# Fitting a nanobody to a loop-rich site on a DUF3850 protein

The site on this bacterial DUF3850 domain-containing protein poses a mixed chemical problem. It consists mostly of loops, where nonpolar and aromatic side chains lie among exposed backbone groups and near charged residues. A binder must cover the greasy surfaces without burying polar groups unpaired. All structures and binding changes here come from computer predictions, not measurements.

Target sequence: MSKTHHLKTDHDMFRAVIAGKKTCEIRFDDRGFKVGDTLILKETLYTGEEMKGSESMPLIYTGYEHMTKIKHILRGPVYGLMEGWVILSI

Starting nanobody: QVQLVESGGGLVQAGGSLRLSCAASGSGGRMIYAGWYRQAPGKQREVVATSQPGLPPNYADSVKGRFTISRDNDKNTVDLQMNNLKPEDTADYYCRAVFLDSRGTASDYWGQGTQVTVSS

Structure prediction before any mutation:
Amino acid sequence: MSKTHHLKTDHDMFRAVIAGKKTCEIRFDDRGFKVGDTLILKETLYTGEEMKGSESMPLIYTGYEHMTKIKHILRGPVYGLMEGWVILSI
Amino acid sequence: QVQLVESGGGLVQAGGSLRLSCAASGSGGRMIYAGWYRQAPGKQREVVATSQPGLPPNYADSVKGRFTISRDNDKNTVDLQMNNLKPEDTADYYCRAVFLDSRGTASDYWGQGTQVTVSS
């Protein structure tokens, strides 16, 4: 049974995915991603770095979402990708 | 453009209650975030309560169980019910709202603030 994963996605990265320019996700695999799983990318207003640095830039979802599926997984450590990290082809 | 106007602040004795209201006027698109913030003299501004469509409200630990944030979509308002007030709750309270227009542009608005003073 495939799983559905909800991922916070920075505004610029989300727009790149929607435009067809960004076709991968780089994530620490804390949830067991598998090929065929569904990703729900949820656009956020501020980046992760911005949210760490300021109470005035909290987690705000824009409400836009994008559904896609994992086609391939490159698992670290390899090619500079650290252990525990993956590149998900979407 | 959107303008946020707070009301409901004032002087209240410890243990009392106040209801703050934040009314949005004008047209800015869809409200995707609303929050109440406060700033006590000599302190940094802090988040008190936040509301986003489709998510449960979020509260600062110091106010959980005493404060309730609510939204009224028909009136385009965001309220903060404050119960069992303590002297430590004395601050300027600010409403914040973020609107997303049909083009995907976010606009961030703050109210002018309303003073809450809790006397012992």

Numbering is sequential along each chain, not by an antibody scheme. Residues belong to the nanobody unless assigned to the target.

Initially, R30 in CDR1 hydrogen-bonds to the backbone of target T62, while I32 and Y33 lie against target I60. In CDR2, Q52 bonds to the backbone of target L59 and Y61, and L55 touches target Y61. CDR3 contributes R96, L100 and A106. Each round modifies the reference, the best design so far, and is compared with it.

## Round 1: A106L

A106L, in CDR3, is expected to hurt binding. Alanine rests against target L45, whereas the leucine variant cannot be placed reliably, suggesting little room for a larger side chain. The starting design remains the reference.

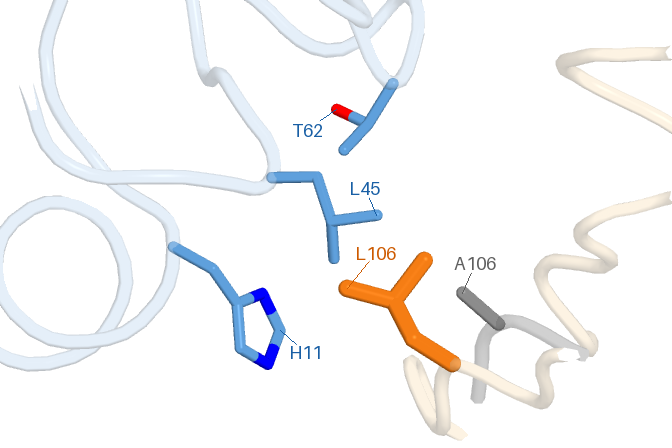
A106L near target H11, L45 and T62, with the old side chain gray, the new one orange and target residues blue. These views use one predicted model apiece and draw its polar contacts as dashes; a bond that most other predictions lack is treated as absent in the text.

## Round 2: Y33K

The CDR1 replacement Y33K comes out behind in the prediction. Tyrosine covers target P58 and I60, a nonpolar patch that probably suits a charged lysine poorly. No dependable binding arrangement emerges, and Y33 stays.

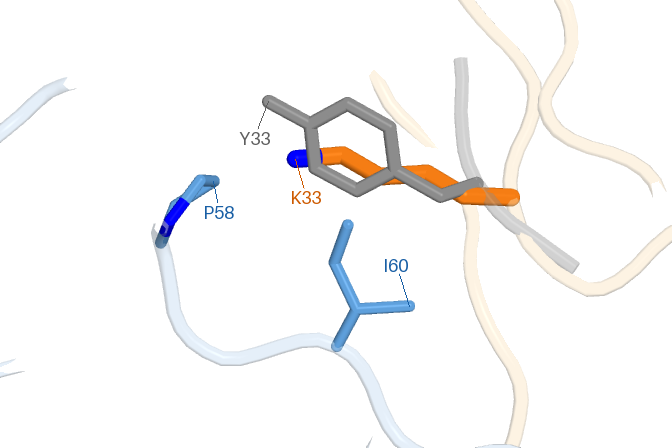
Y33K beside target P58 and I60.

## Round 3: G54F

G54F, in CDR2, is predicted to boost binding. Glycine has no consistent partner, but phenylalanine lies against target K42, Y61, G63 and E65. Its ring plausibly buries surface against the tyrosine and the hydrocarbon portions of the charged residues.

Elsewhere, P53 now meets target Y61 and G63, and R103 gains a backbone hydrogen bond with target R15. Y33 loses target P58, and R96 loses its bond to target Y46. The G54F design becomes the reference.

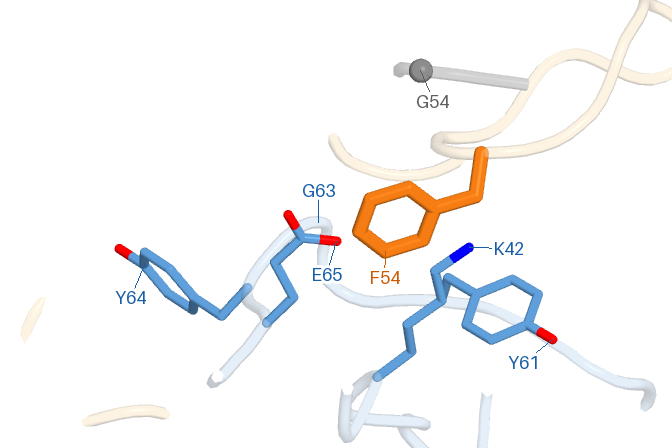
G54F among target K42, Y61, G63 and E65, with the old binder superimposed on the new pose.

## Round 4: R96H

With R96H in CDR3, the nanobody is expected to be a weaker binder. Arginine hydrogen-bonds to the backbone of target S56, while the shorter histidine finds no lasting contact. L100 also leaves target Y64, although R30 gains that partner and I32 gains target L45. Given these shifts, the lost bond need not be the cause. R96 is retained.

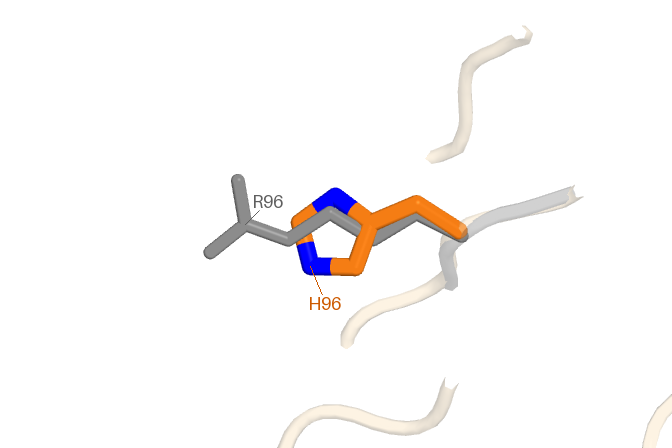
R96H, with the old binder superimposed on the new pose and no target residue near enough to draw.

## Round 5: D108K

D108K leaves predicted binding about the same. This CDR3 aspartate only grazes target Y46, and lysine hydrogen-bonds to it, but R96 loses its bond to target S56. The changes may cancel, or both may matter little. The reference stands.

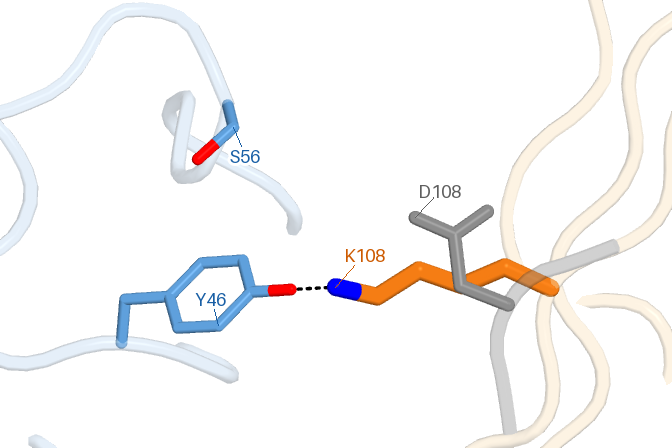
D108K near target Y46 and S56.

## Round 6: Y33A

Y33A is predicted to diminish binding. Alanine scarcely reaches target I60, which tyrosine covers, and the hydrogen bonds linking R96 to target S56 and R103 to target R15 disappear. Position 33 seems to need some nonpolar bulk, and the replacement is dropped.

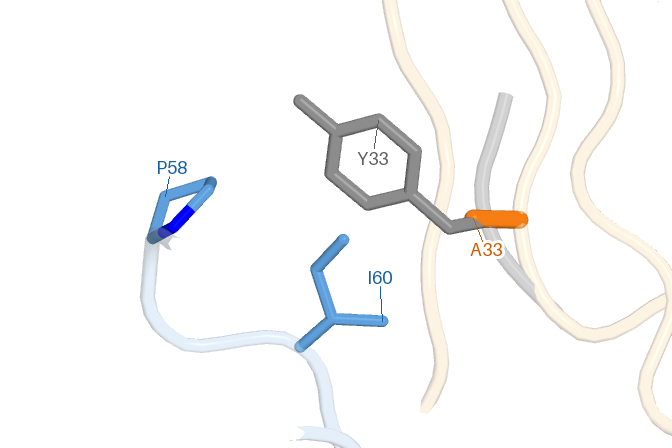
Y33A beside target P58 and I60.

## Round 7: Y33D+F54R

Y33D+F54R comes out far behind in the prediction. Charged groups replace the rings that cover target I60 and the patch around target Y61, and no credible complex results. Burying those charges is probably costly, though their effects cannot be separated. Neither is kept.

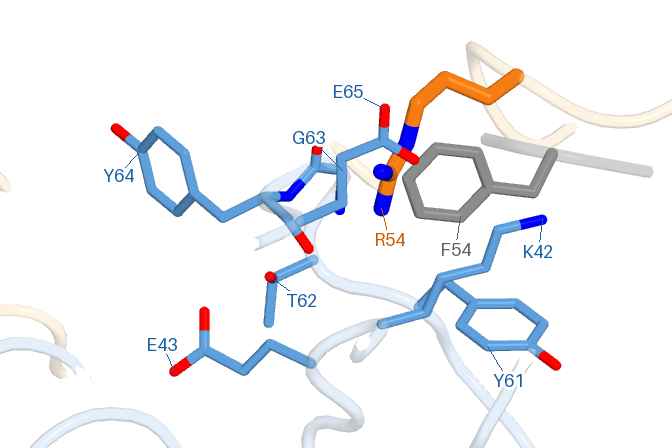
F54R near target K42, Y61 and E65, with the variant overlaid on the earlier design's pose.

## Round 8: I32T+F54M

Together, I32T+F54M are expected to hurt greatly. Threonine offers less nonpolar surface where I32 meets target I60 and T62, and flexible methionine lacks the flat face F54 presents near target Y61. Either could contribute, but the variant's placement is too uncertain to tell. The reference is unchanged.

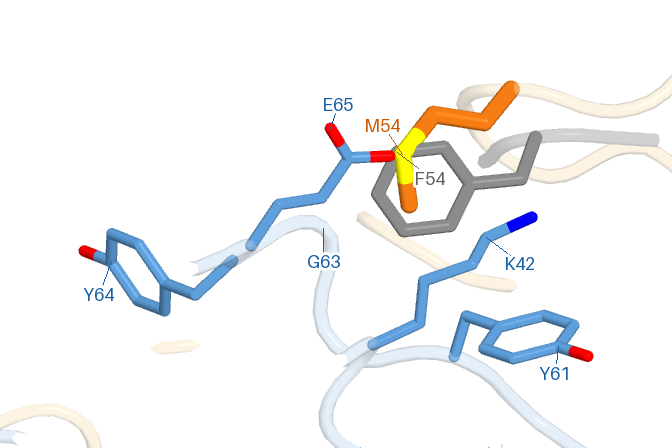
F54M among target K42, Y61, G63 and E65.

## Round 9: Q52W

The Q52W variant is expected to be a much weaker binder. Glutamine's amide, both a donor and an acceptor, bonds to the backbone of target L59 and Y61. Bulky tryptophan probably cannot reproduce that geometry, and the model finds no convincing fit. Q52 stays.

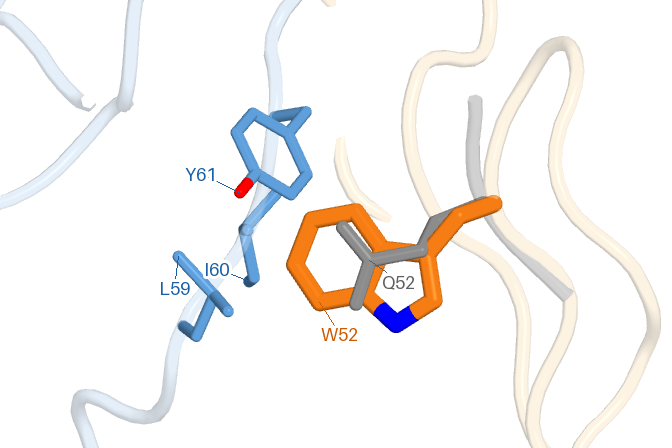
Q52W near target L59, I60 and Y61, with the variant overlaid on the earlier design's pose.

## Round 10: Y33K+G104A

Y33K+G104A is predicted to diminish binding sharply and is set aside. It removes the tyrosine on target I60 and enlarges a CDR3 glycine that only brushes target H11 and R15. The new contacts cannot be read reliably. Round 2 makes lysine a suspect, but alanine's share is unknown.

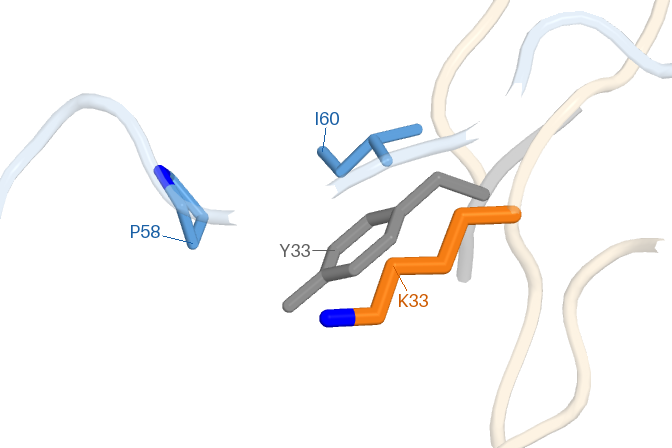
Y33K with target P58 and I60.

## Round 11: F54L+L55V

The prediction puts F54L+L55V far behind. Both original residues press against target Y61, and shrinking them together may leave its ring poorly covered, although there is no trustworthy structure to show this. F54 and L55 remain.

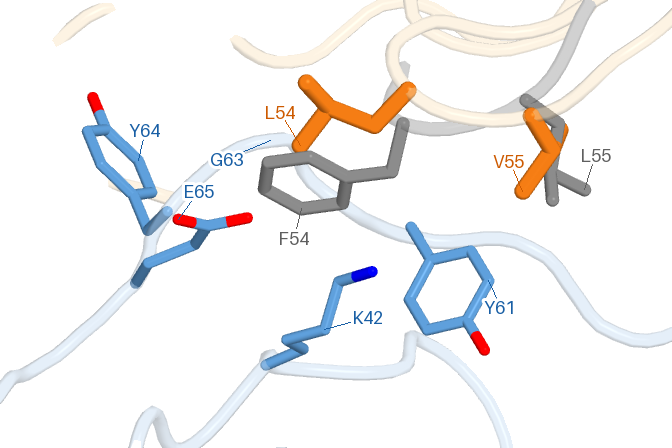
F54L+L55V near target K42, Y61, G63 and E65.

## Round 12: Y33L+G104H

Y33L+G104H comes out ahead in the prediction. Leucine preserves the nonpolar contact with target I60. Where glycine hardly reaches the surface, H104 nestles against target H11 and L45, hydrogen-bonding to the former and to the backbone of the latter. Its ring, with polar nitrogens at the edge, suits such mixed surroundings.

R30 adds contacts with target G63 and Y64, while L100 leaves target Y64 and the bonds from R96 to target S56 and R103 to target R15 are lost. Histidine shows the clearer structural gain, but neither replacement is tested alone. Both enter the new reference.

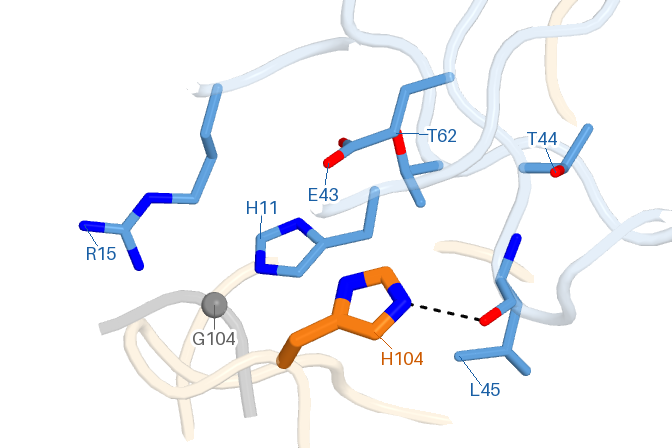
G104H near target H11, R15 and L45.

## Round 13: P53F

P53F, in CDR2, is expected to help. Proline contacts target Y61 and G63, whereas phenylalanine lies over target T62 and G63. The larger ring may cover this stretch better, since the target's glycine allows a close approach to the backbone. This variant becomes the reference.

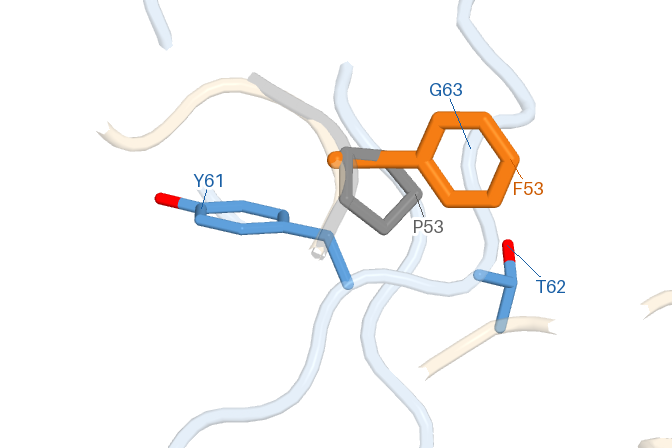
P53F beside target Y61, T62 and G63.

## Round 14: F54L+H104G

A much weaker binder is expected from F54L+H104G. The pair removes both the ring beside target Y61 and the histidine bonded to target H11 and L45, leaving no well-defined complex. The cost cannot be divided between them, and the reference holds.

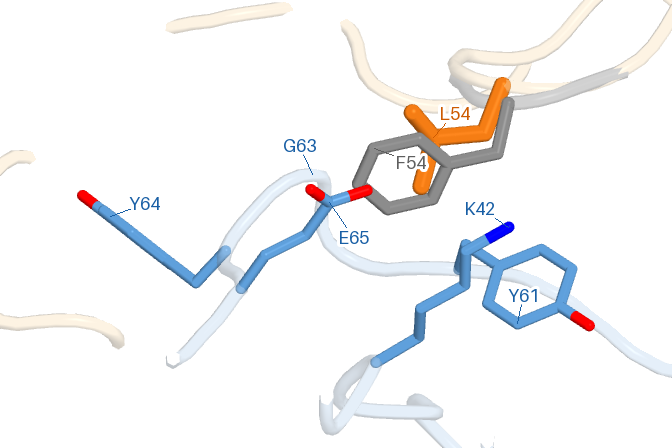
F54L among target K42, Y61, G63 and E65.

## Round 15: R30K

R30K comes out roughly level in the prediction. Lysine keeps the bond to the backbone of target T62 and the contact with target Y64, but not target G63, while L33 settles against target I60. Either long, positively charged donor appears adequate. The reference keeps arginine.

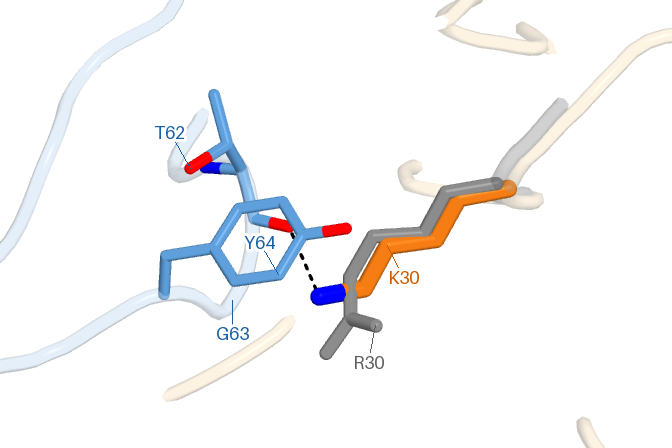
R30K beside target T62, G63 and Y64.

## Round 16: F54Q

F54Q is predicted to diminish binding greatly. A polar amide replaces the ring against target K42, Y61, G63 and E65, and the nanobody no longer docks convincingly. This lone replacement gives the most direct evidence that the patch favors a broad nonpolar face. F54 stays.

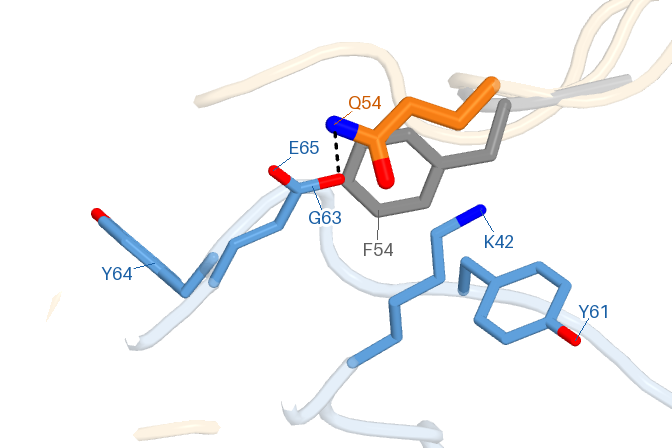
F54Q among target K42, Y61, G63 and E65.

## Round 17: F53L

F53L falls far behind in the prediction. Leucine still touches target G63 but loses target T62, and Q52 loses its bond to the backbone of target Y61. Proline also lacks the contact with target T62 yet permits that bond, so leucine's shape may disturb the loop. F53 is retained.

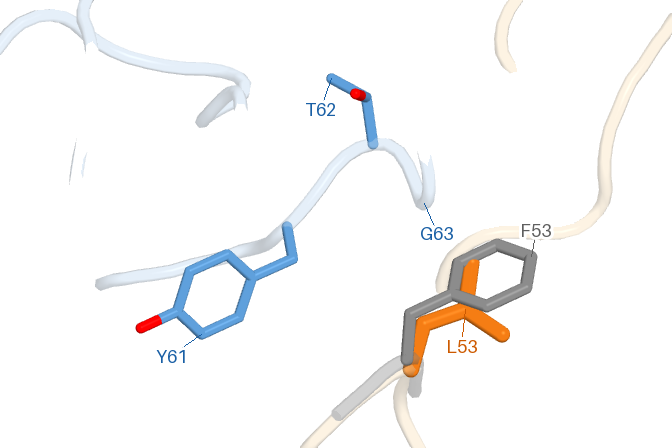
F53L beside target Y61, T62 and G63.

## Round 18: F54L+L100F

F54L+L100F is expected to hurt severely. One ring disappears beside target Y61, and another appears in CDR3, where L100 meets target T62. Without a reliable arrangement, lost contact cannot be distinguished from new crowding. Neither replacement carries forward.

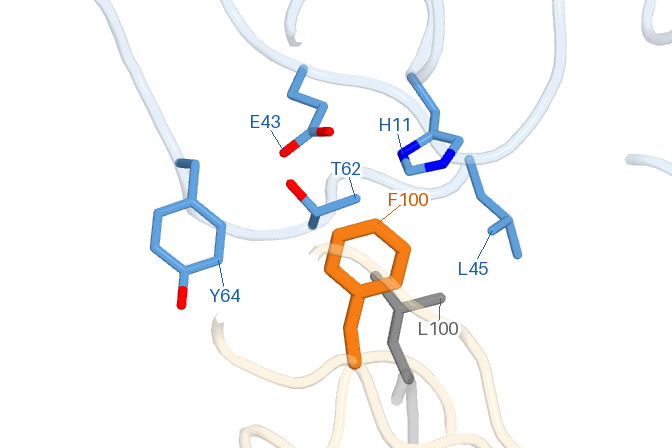
L100F near target L45, T62 and Y64.

## Round 19: F54V+H104Q

With F54V+H104Q, the nanobody is expected to be a far weaker binder. Valine is probably too short to span the patch around target Y61, and glutamine, though able to hydrogen-bond, lacks the ring that lies against target H11 and L45. The model settles on no clear complex, so either may be responsible. The reference stands.

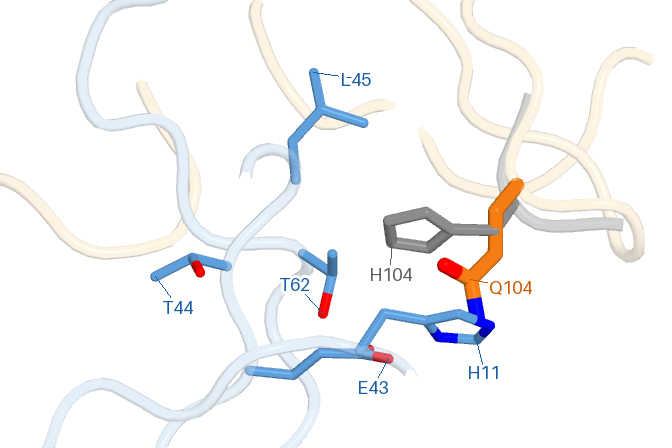
H104Q near target H11 and L45, with the variant overlaid on the earlier design's pose.

## The resulting design

The best design is the reference from round 13, carrying Y33L+P53F+G54F+G104H. It comes out far ahead of the start in the prediction, and its interface is modelled with confidence.

Final sequence: QVQLVESGGGLVQAGGSLRLSCAASGSGGRMILAGWYRQAPGKQREVVATSQFFLPPNYADSVKGRFTISRDNDKNTVDLQMNNLKPEDTADYYCRAVFLDSRHTASDYWGQGTQVTVSS

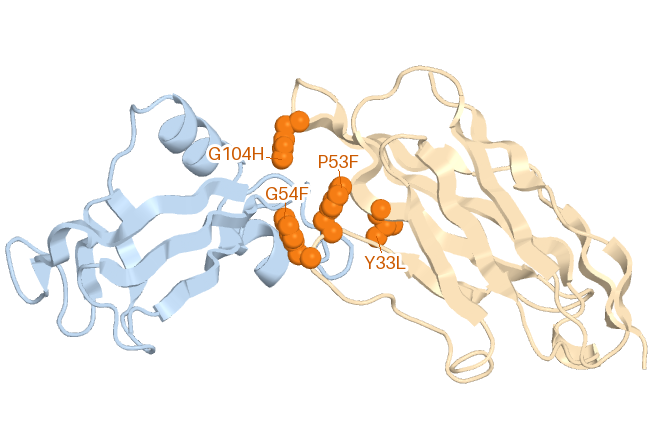
The final complex, with the target pale blue, the nanobody pale orange and side chains that differ from the start as orange spheres.

## What this target wants from a binder

The predictions favor nonpolar cover around hydrogen bonds to the target's backbone. In CDR2, this means phenylalanines at 53 and 54, over target Y61 to G63 and neighboring K42 and E65, with L55 alongside. Glutamine at 52 bonds to the backbone of target L59 and Y61, and arginine or lysine at 30 to that of target T62.

Around target H11 and L45, the favored design places histidine at 104 and a small alanine at 106. I32 and L100 supply aliphatic contacts with target T62. Position 33 appears to suit a sizable uncharged residue such as tyrosine or leucine, although leucine's contact with target I60 is not consistently seen.

The predictions disfavor lysine or alanine at 33, tryptophan at 52, leucine at 53 or 106, and histidine at 96. Every variant that gives up F54 falls far behind, though only glutamine is tested alone. Hydrophobicity by itself appears insufficient, because each side chain's shape must also match the surface it covers.